Client: The target is an alpha-carbonic anhydrase domain-containing protein from Pseudoalteromonas, and the binder is a nanobody of 122 residues.

Target sequence: MSNDTEHTPNNEAINLVAYINPKAAYYQNCKSAIEEIMEITRQEPGCQRFELYENTTHTQLILIERFARQSAFDLHHRQPYTQAVYRLYQDALTCPPELHFLTEA

Starting design: QVQLQESGGGLVQPGGSLRLSCAASGFTVSEYSLSWVRQAPGEGREWVSRIDPFTGMEYYADSVKGRFTIARDNVKNTLYLLMDSLKSDDTAVYYCARSDGRRLRLSGLAYWGQGTQVTVSS

Folding the sequences together gives this model.
Amino acid sequence: MSNDTEHTPNNEAINLVAYINPKAAYYQNCKSAIEEIMEITRQEPGCQRFELYENTTHTQLILIERFARQSAFDLHHRQPYTQAVYRLYQDALTCPPELHFLTEA
Amino acid sequence: QVQLQESGGGLVQPGGSLRLSCAASGFTVSEYSLSWVRQAPGEGREWVSRIDPFTGMEYYADSVKGRFTIARDNVKNTLYLLMDSLKSDDTAVYYCARSDGRRLRLSGLAYWGQGTQVTVSS
């Protein structure tokens, strides 16, 4: 267990894919809201990847994200600009955001 | 061990109200993403509502928005679904479910209760 200090949950990188499924009428609103926070998010301490994609039919937005540790992930989610995006999601999506956390192979 | 136990289902007339409860053990309800999911006879599971730990945001399917309310009671370690203005289409077994990660994870429902039957019929 002494070696676990090198791999505590707070020191482990957080890798995830987020699937965002807007209602058709809100698709562009959601896309623009995410785009507006991309640069400032990438400047957050510990944000190592924050990329936005969409599927070929432009019906689903996909975020690929990496944070250096749990505290960086938490910091991102505490930001007022991030919370504003989540508030938009409450009325704009067909289902809640689906986050898939990944481990490196 | 993580356990979820639903209760509060029953028979109710259209327009009526019910409160479902989900008693949790083995984890703290405020630290995880928690959902209500329902399954009508002969149909697939339908997501109903979710409450998230790190944003505090509540989400509802359009079919229940304005009629259902998700809530947590951290003292009783219990999740609730307050259902108002019930319709026959709400008839289903209702499950509570928890994400597969600690408070880091928002999706992937790994732990499920056994369900409670809600029947809306005149």

How does this design sit on the target?

Consultant: All structures and binding effects here are computed by a model, not measured. Numbering runs sequentially along each chain, without an antibody scheme.

CDR2 supplies most of the interface. Its F54, T55 and M57 lie against helical parts of the target: F54 on F73 and H77, T55 on Y86, and M57 on Y86, R87 and Q90. The backbone of binder E58 hydrogen-bonds to target Q90, and binder Y59 covers target Y89, Q90, P96 and P97. Binder W47 and R50 also rest on the loop residue P96, with R50 bonding to the P97 backbone.

In the framework, D62 forms a salt bridge with target K23, while K65 sits near that same positive charge and bonds to the target's Q90 backbone. From CDR3, R105 leans on F101 in a target strand.

Client: In CDR3, L104 only grazes target F101. Does L104Y favour or disfavour binding?

Consultant: It is predicted to disfavour binding. The mutant has no reliable modelled placement, so contacts cannot explain the result, though tyrosine may simply be too bulky here. Leucine stays.

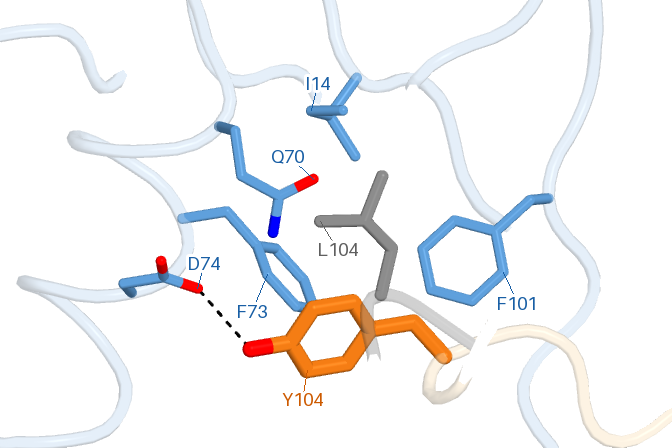
L104Y near target F73, D74 and F101, with the old side chain in gray, the new one in orange and target residues in blue. Only one of the repeated predictions is pictured each time, with dashes for its possible hydrogen bonds; the text goes by what most predictions agree on, which may be fewer bonds.

Client: F54 in CDR2 rests on target F73 and H77. Is binding gained or reduced with F54T?

Consultant: Neither; predicted binding is about unchanged, and the parent sequence keeps F54. Where the threonine sits is uncertain, so this says little about whether it can fill the ring's role.

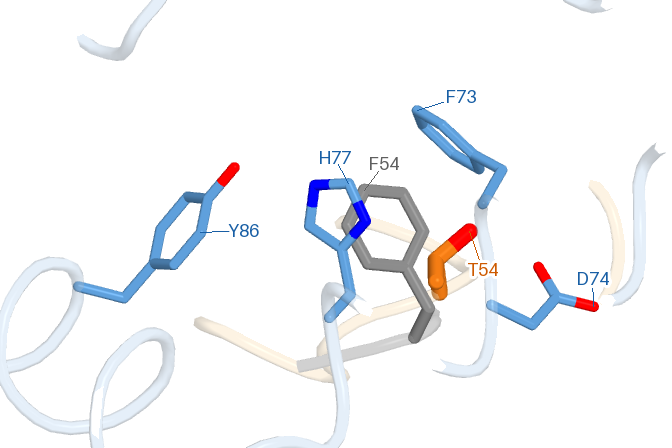
F54T beside target F73, D74, H77 and Y86.

Client: Its neighbour T55 lies against target Y86. Does T55S raise, lower or preserve binding?

Consultant: It raises predicted binding greatly, and this mutant becomes the parent sequence. Serine still touches Y86, and its backbone hydrogen-bonds to target Q83. The nanobody shifts and CDR3 engages the target strand: R102 pairs backbone to backbone with F101, R103 meets H100, and L104 settles on F101. Removing threonine's methyl group probably allows a closer seating that benefits both loops.

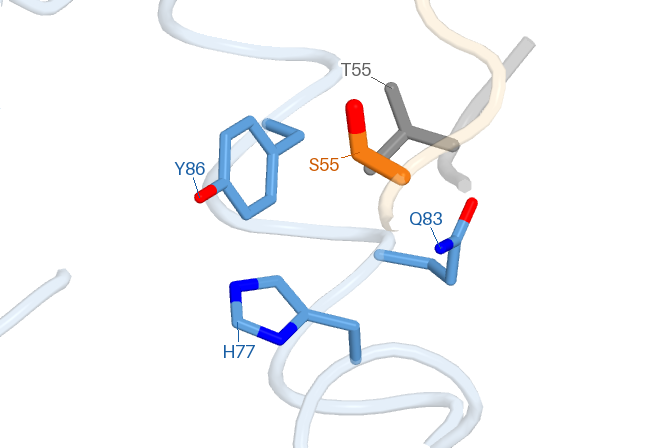
T55S with target H77, Q83 and Y86.

Client: In that parent sequence, M57 of CDR2 contacts target Q83 and Y86. Is the M57I mutant a stronger or weaker binder?

Consultant: Much weaker, by prediction, so methionine stays. There is no dependable pose to read contacts from. Isoleucine branches next to the backbone, and it may fit against the helix less easily than a slender, flexible methionine.

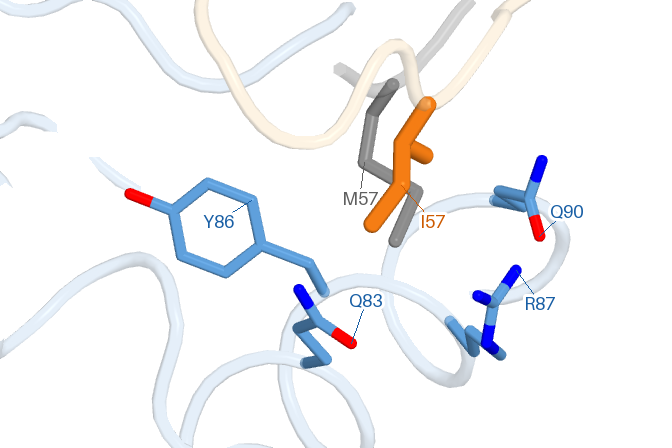
M57I alongside target Q83, Y86, R87 and Q90.

Client: Y59, also in CDR2, lies over target Q90, P96 and P97. Does Y59L improve binding?

Consultant: No, it is expected to make binding far worse. Leucine only brushes those residues, and a new salt bridge from binder K65 to target D91 does not compensate. Aromatic rings stack well on prolines, so the loss of tyrosine's broad face is the likely cause.

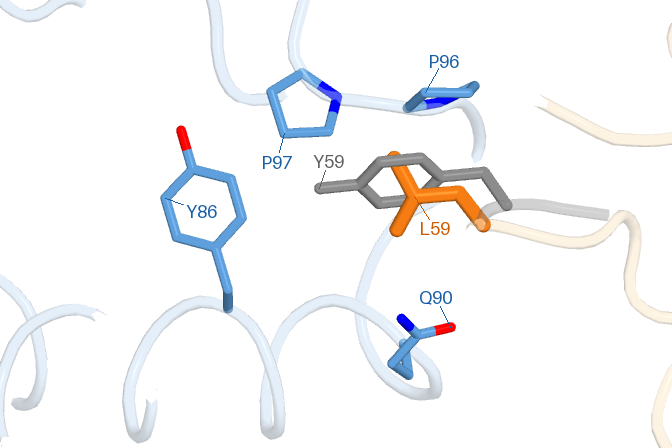
Y59L with target Y86, Q90, P96 and P97.

Client: R103 in CDR3 leans on target H100. Comment on whether R103G favours or disfavours binding.

Consultant: It disfavours binding in the model. The glycine backbone bonds to target E6, binder K65 pairs with target D91, and binder R105 reaches H100. However, binder R102 and L104 both lose their hold on target F101. Glycine's flexibility may loosen the loop along that strand.

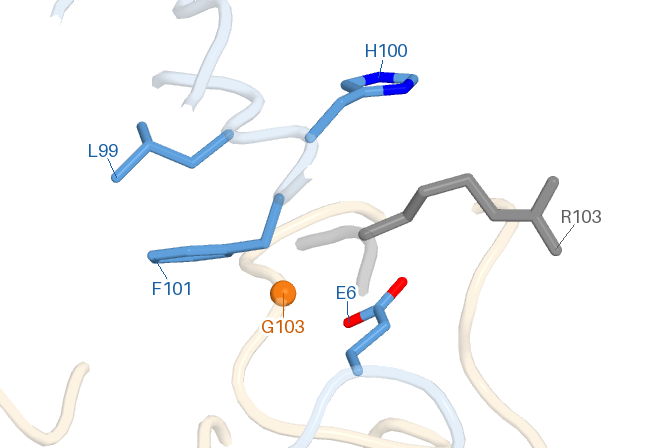
R103G near target E6, L99, H100 and F101.

Client: Starting again from the arginine on target H100, is binding gained or reduced with R103Y?

Consultant: Neither; it is computed to be about the same, and R103 remains. Tyrosine lies on H100 as arginine does, suggesting that the position needs a substantial side chain more than a positive charge.

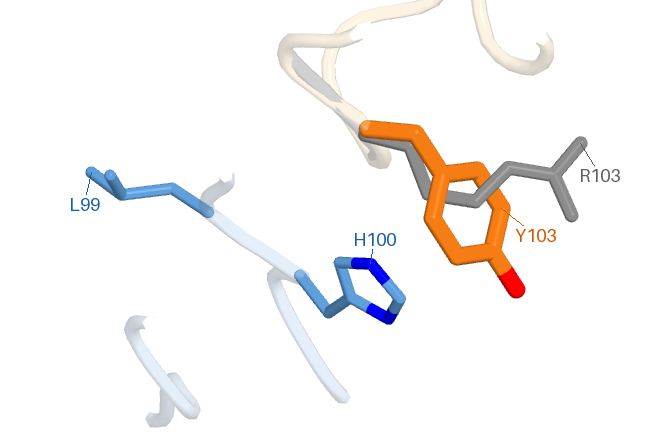
R103Y beside target L99 and H100.

Client: Back in CDR2, E58 now makes only glancing contact with target Q90. Indicate whether E58D raises, lowers or preserves binding.

Consultant: It raises predicted binding by a large margin and joins T55S in the parent sequence. Aspartate hydrogen-bonds to Q90 through both backbone and side chain. Binder F54 also gains target Y86, binder M57 gains Q90, and binder K65 forms the salt bridge to target D91. The charge is unchanged, so the shorter side chain probably lets this stretch sit more snugly on the helix.

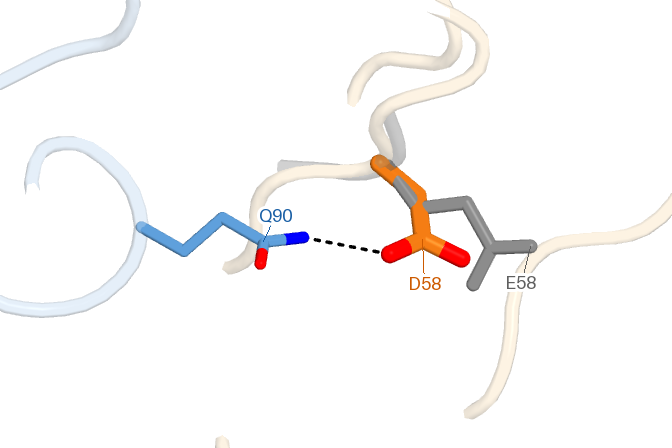
E58D next to target Q90.

Client: R102 in CDR3 shares a backbone hydrogen bond with target F101. Is the R102L mutant stronger or weaker than the parent sequence?

Consultant: Neither; it is predicted to be about on par and is not carried forward. Leucine keeps the bond, although binder R103 slips off target H100. A contact made through the main chain plausibly depends little on the side chain.

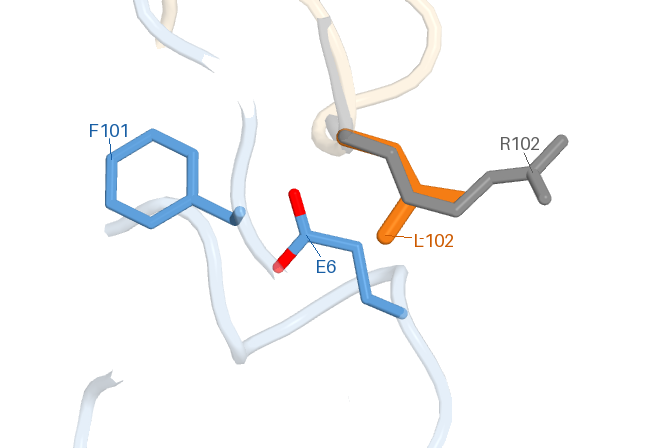
R102L with target E6 and F101.

Client: Binder M57 now spans target Q83, Y86, R87 and Q90. Does M57H improve binding?

Consultant: No, modelled binding is far worse. Histidine hydrogen-bonds to Q83 and still touches the others, but binder D58 loses its side-chain bond to Q90, and binder Y59 comes away from target Y89 and Q90. The rigid, polar ring seems to gain its bond at its neighbours' expense.

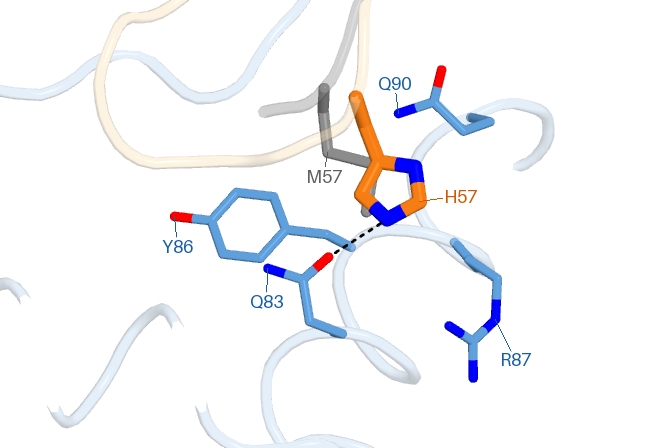
M57H among target Q83, Y86, R87 and Q90.

Client: Binder S55 touches target Y86 and bonds through its backbone to Q83. Does S55L favour or disfavour binding?

Consultant: It strongly disfavours predicted binding. Leucine contacts target H77 and Y86, but the Q83 bond disappears and the nanobody moves. Binder F54 loses Y86, while M57's packing and D58's side-chain bond with target Q90 both go. With serine also ahead of threonine, this looks like a tight spot that suits a small residue.

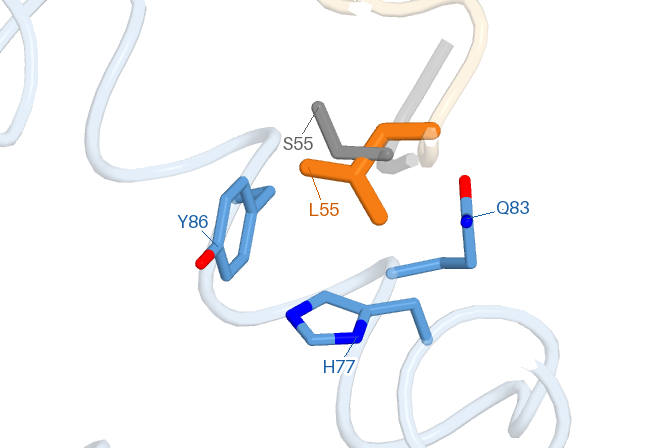
S55L beside target H77, Q83 and Y86.

Client: Binder F54 currently sits among target F73, H77, Y86 and L99. Is binding gained or reduced with F54Y?

Consultant: Gained, according to the prediction, and F54Y enters the parent sequence. Tyrosine touches the same residues, while binder M57 loses contact with target Q83. An aromatic ring suits this largely aromatic patch, but the contacts do not explain why the added hydroxyl helps.

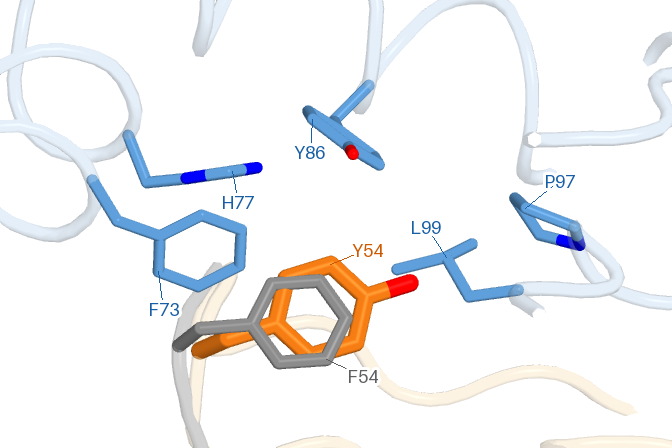
F54Y among target F73, H77, Y86, P97 and L99.

Client: S33 in CDR1 has no consistent contact with the target. Does S33M raise, lower or preserve binding?

Consultant: It sharply lowers computed binding. Methionine finds no stable partner on the target either, yet the nanobody changes position. Direct contacts offer no explanation; the larger side chain might disturb the neighbouring binding loops.

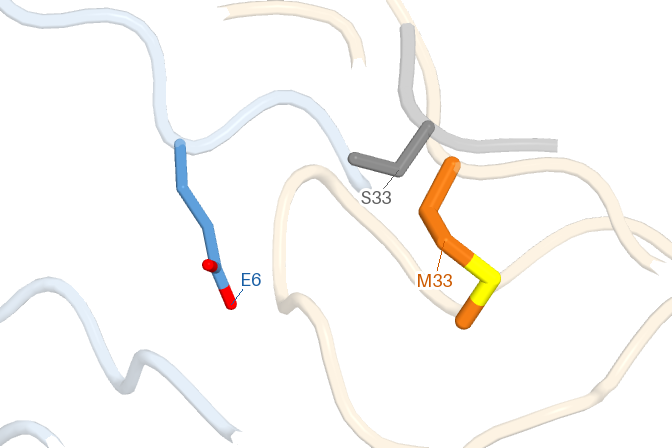
S33M shown with target E6.

Client: Binder Y54 contacts target F73, H77, Y86 and L99. Is the Y54V mutant a stronger or weaker binder than the parent sequence?

Consultant: It is predicted to be much weaker. Valine retains only F73 and H77, the binder shifts, and its R102 and R103 let go of target F101 and H100. In this arrangement, a ring probably bridges the helices and the strand. The neutral F54T result comes from the starting design, where the ring does not reach Y86 or L99 and may have less to lose.

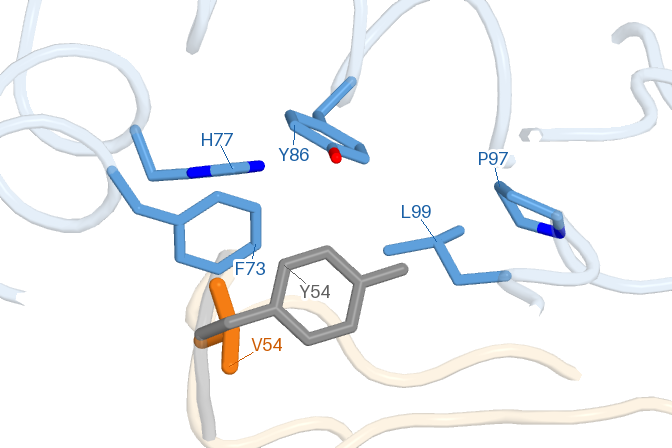
Y54V with target F73, H77, Y86, P97 and L99.

Client: R105 in CDR3 now lies against target E98 and H100, with a hydrogen bond to H100. Does R105S improve binding?

Consultant: Yes, in the model, and the parent sequence takes on R105S. Serine keeps only the E98 contact, so the contacts do not account for the gain. Perhaps a small residue is easier to accommodate beside the strand than a long arginine.

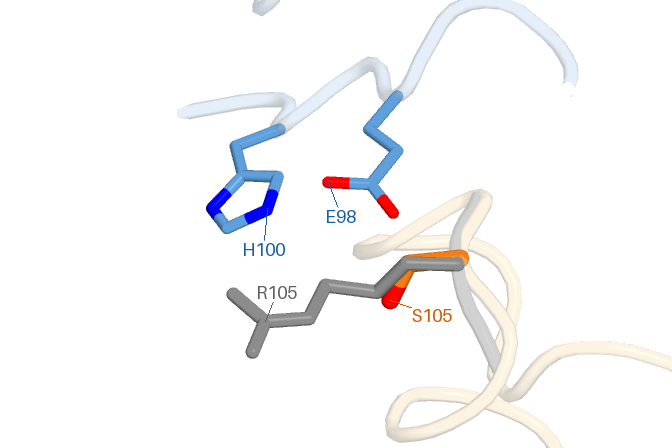
R105S near target E98 and H100.

Client: Binder L104 rests on target L99 and F101, and its backbone pairs with that of L99. Does L104G favour or disfavour binding?

Consultant: It is expected to disfavour binding. The L99 backbone bond survives, but the packing vanishes, as does the bond from binder R102 to F101. Binder D58 regains a side-chain bond to target Q90 without making up the loss. Leucine probably provides a hydrophobic anchor and steadies the loop, though the earlier tyrosine result suggests that more bulk need not help.

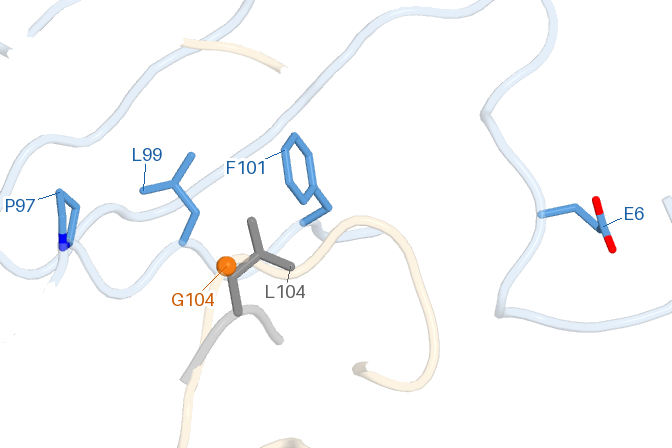
L104G beside target E6, P97, L99 and F101.

Client: In the current parent sequence, M57 again touches target Q83, Y86, R87 and Q90. Is binding gained or reduced with M57F?

Consultant: Predicted binding is reduced, so methionine stays. Phenylalanine reaches the same residues, but binder D58 loses its backbone bond to Q90 and binder Y59 loses target Y89. As with histidine, a stiff ring appears to displace its neighbours where methionine can bend to fit.

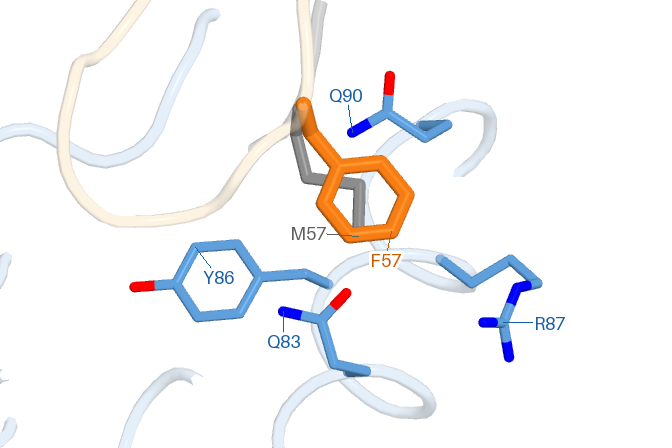
M57F against target Q83, Y86, R87 and Q90.

Client: Which design comes out best overall?

Consultant: The one carrying F54Y+T55S+E58D+R105S. It is predicted to bind far better than the starting design, and its interface is modelled with confidence.

Final design: QVQLQESGGGLVQPGGSLRLSCAASGFTVSEYSLSWVRQAPGEGREWVSRIDPYSGMDYYADSVKGRFTIARDNVKNTLYLLMDSLKSDDTAVYYCARSDGRRLSLSGLAYWGQGTQVTVSS

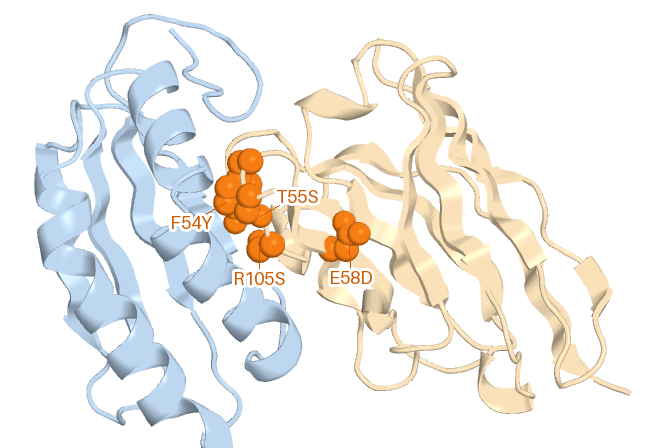
The whole final complex, with the target in pale blue, the binder in pale orange and the side chains of F54Y+T55S+E58D+R105S as orange spheres.

Client: What does this target want from a binder?

Consultant: The predictions favour a closely fitted CDR2. That means an aromatic ring at 54, preferably tyrosine, against target F73, H77, Y86 and L99, then a small serine at 55 and a flexible methionine at 57 along the helix bearing Y86. Aspartate is preferred to glutamate at 58, although only its backbone bond to target Q90 persists in the final design. Tyrosine at 59 covers target P96 and P97, supported by binder W47 and R50.

In CDR3, they favour backbone pairing from positions 102 and 104 to target F101 and L99, with leucine at 104 and serine over arginine at 105. Positions 102 and 103 each tolerate a sizeable uncharged replacement.

They argue against glycine at 103 or 104, tyrosine at 104, extra bulk at 33 or 55, branching or rings at 57, and trading the rings at 54 or 59 for smaller aliphatic side chains. A new hydrogen bond or salt bridge is no assurance of better predicted binding when the surrounding fit suffers.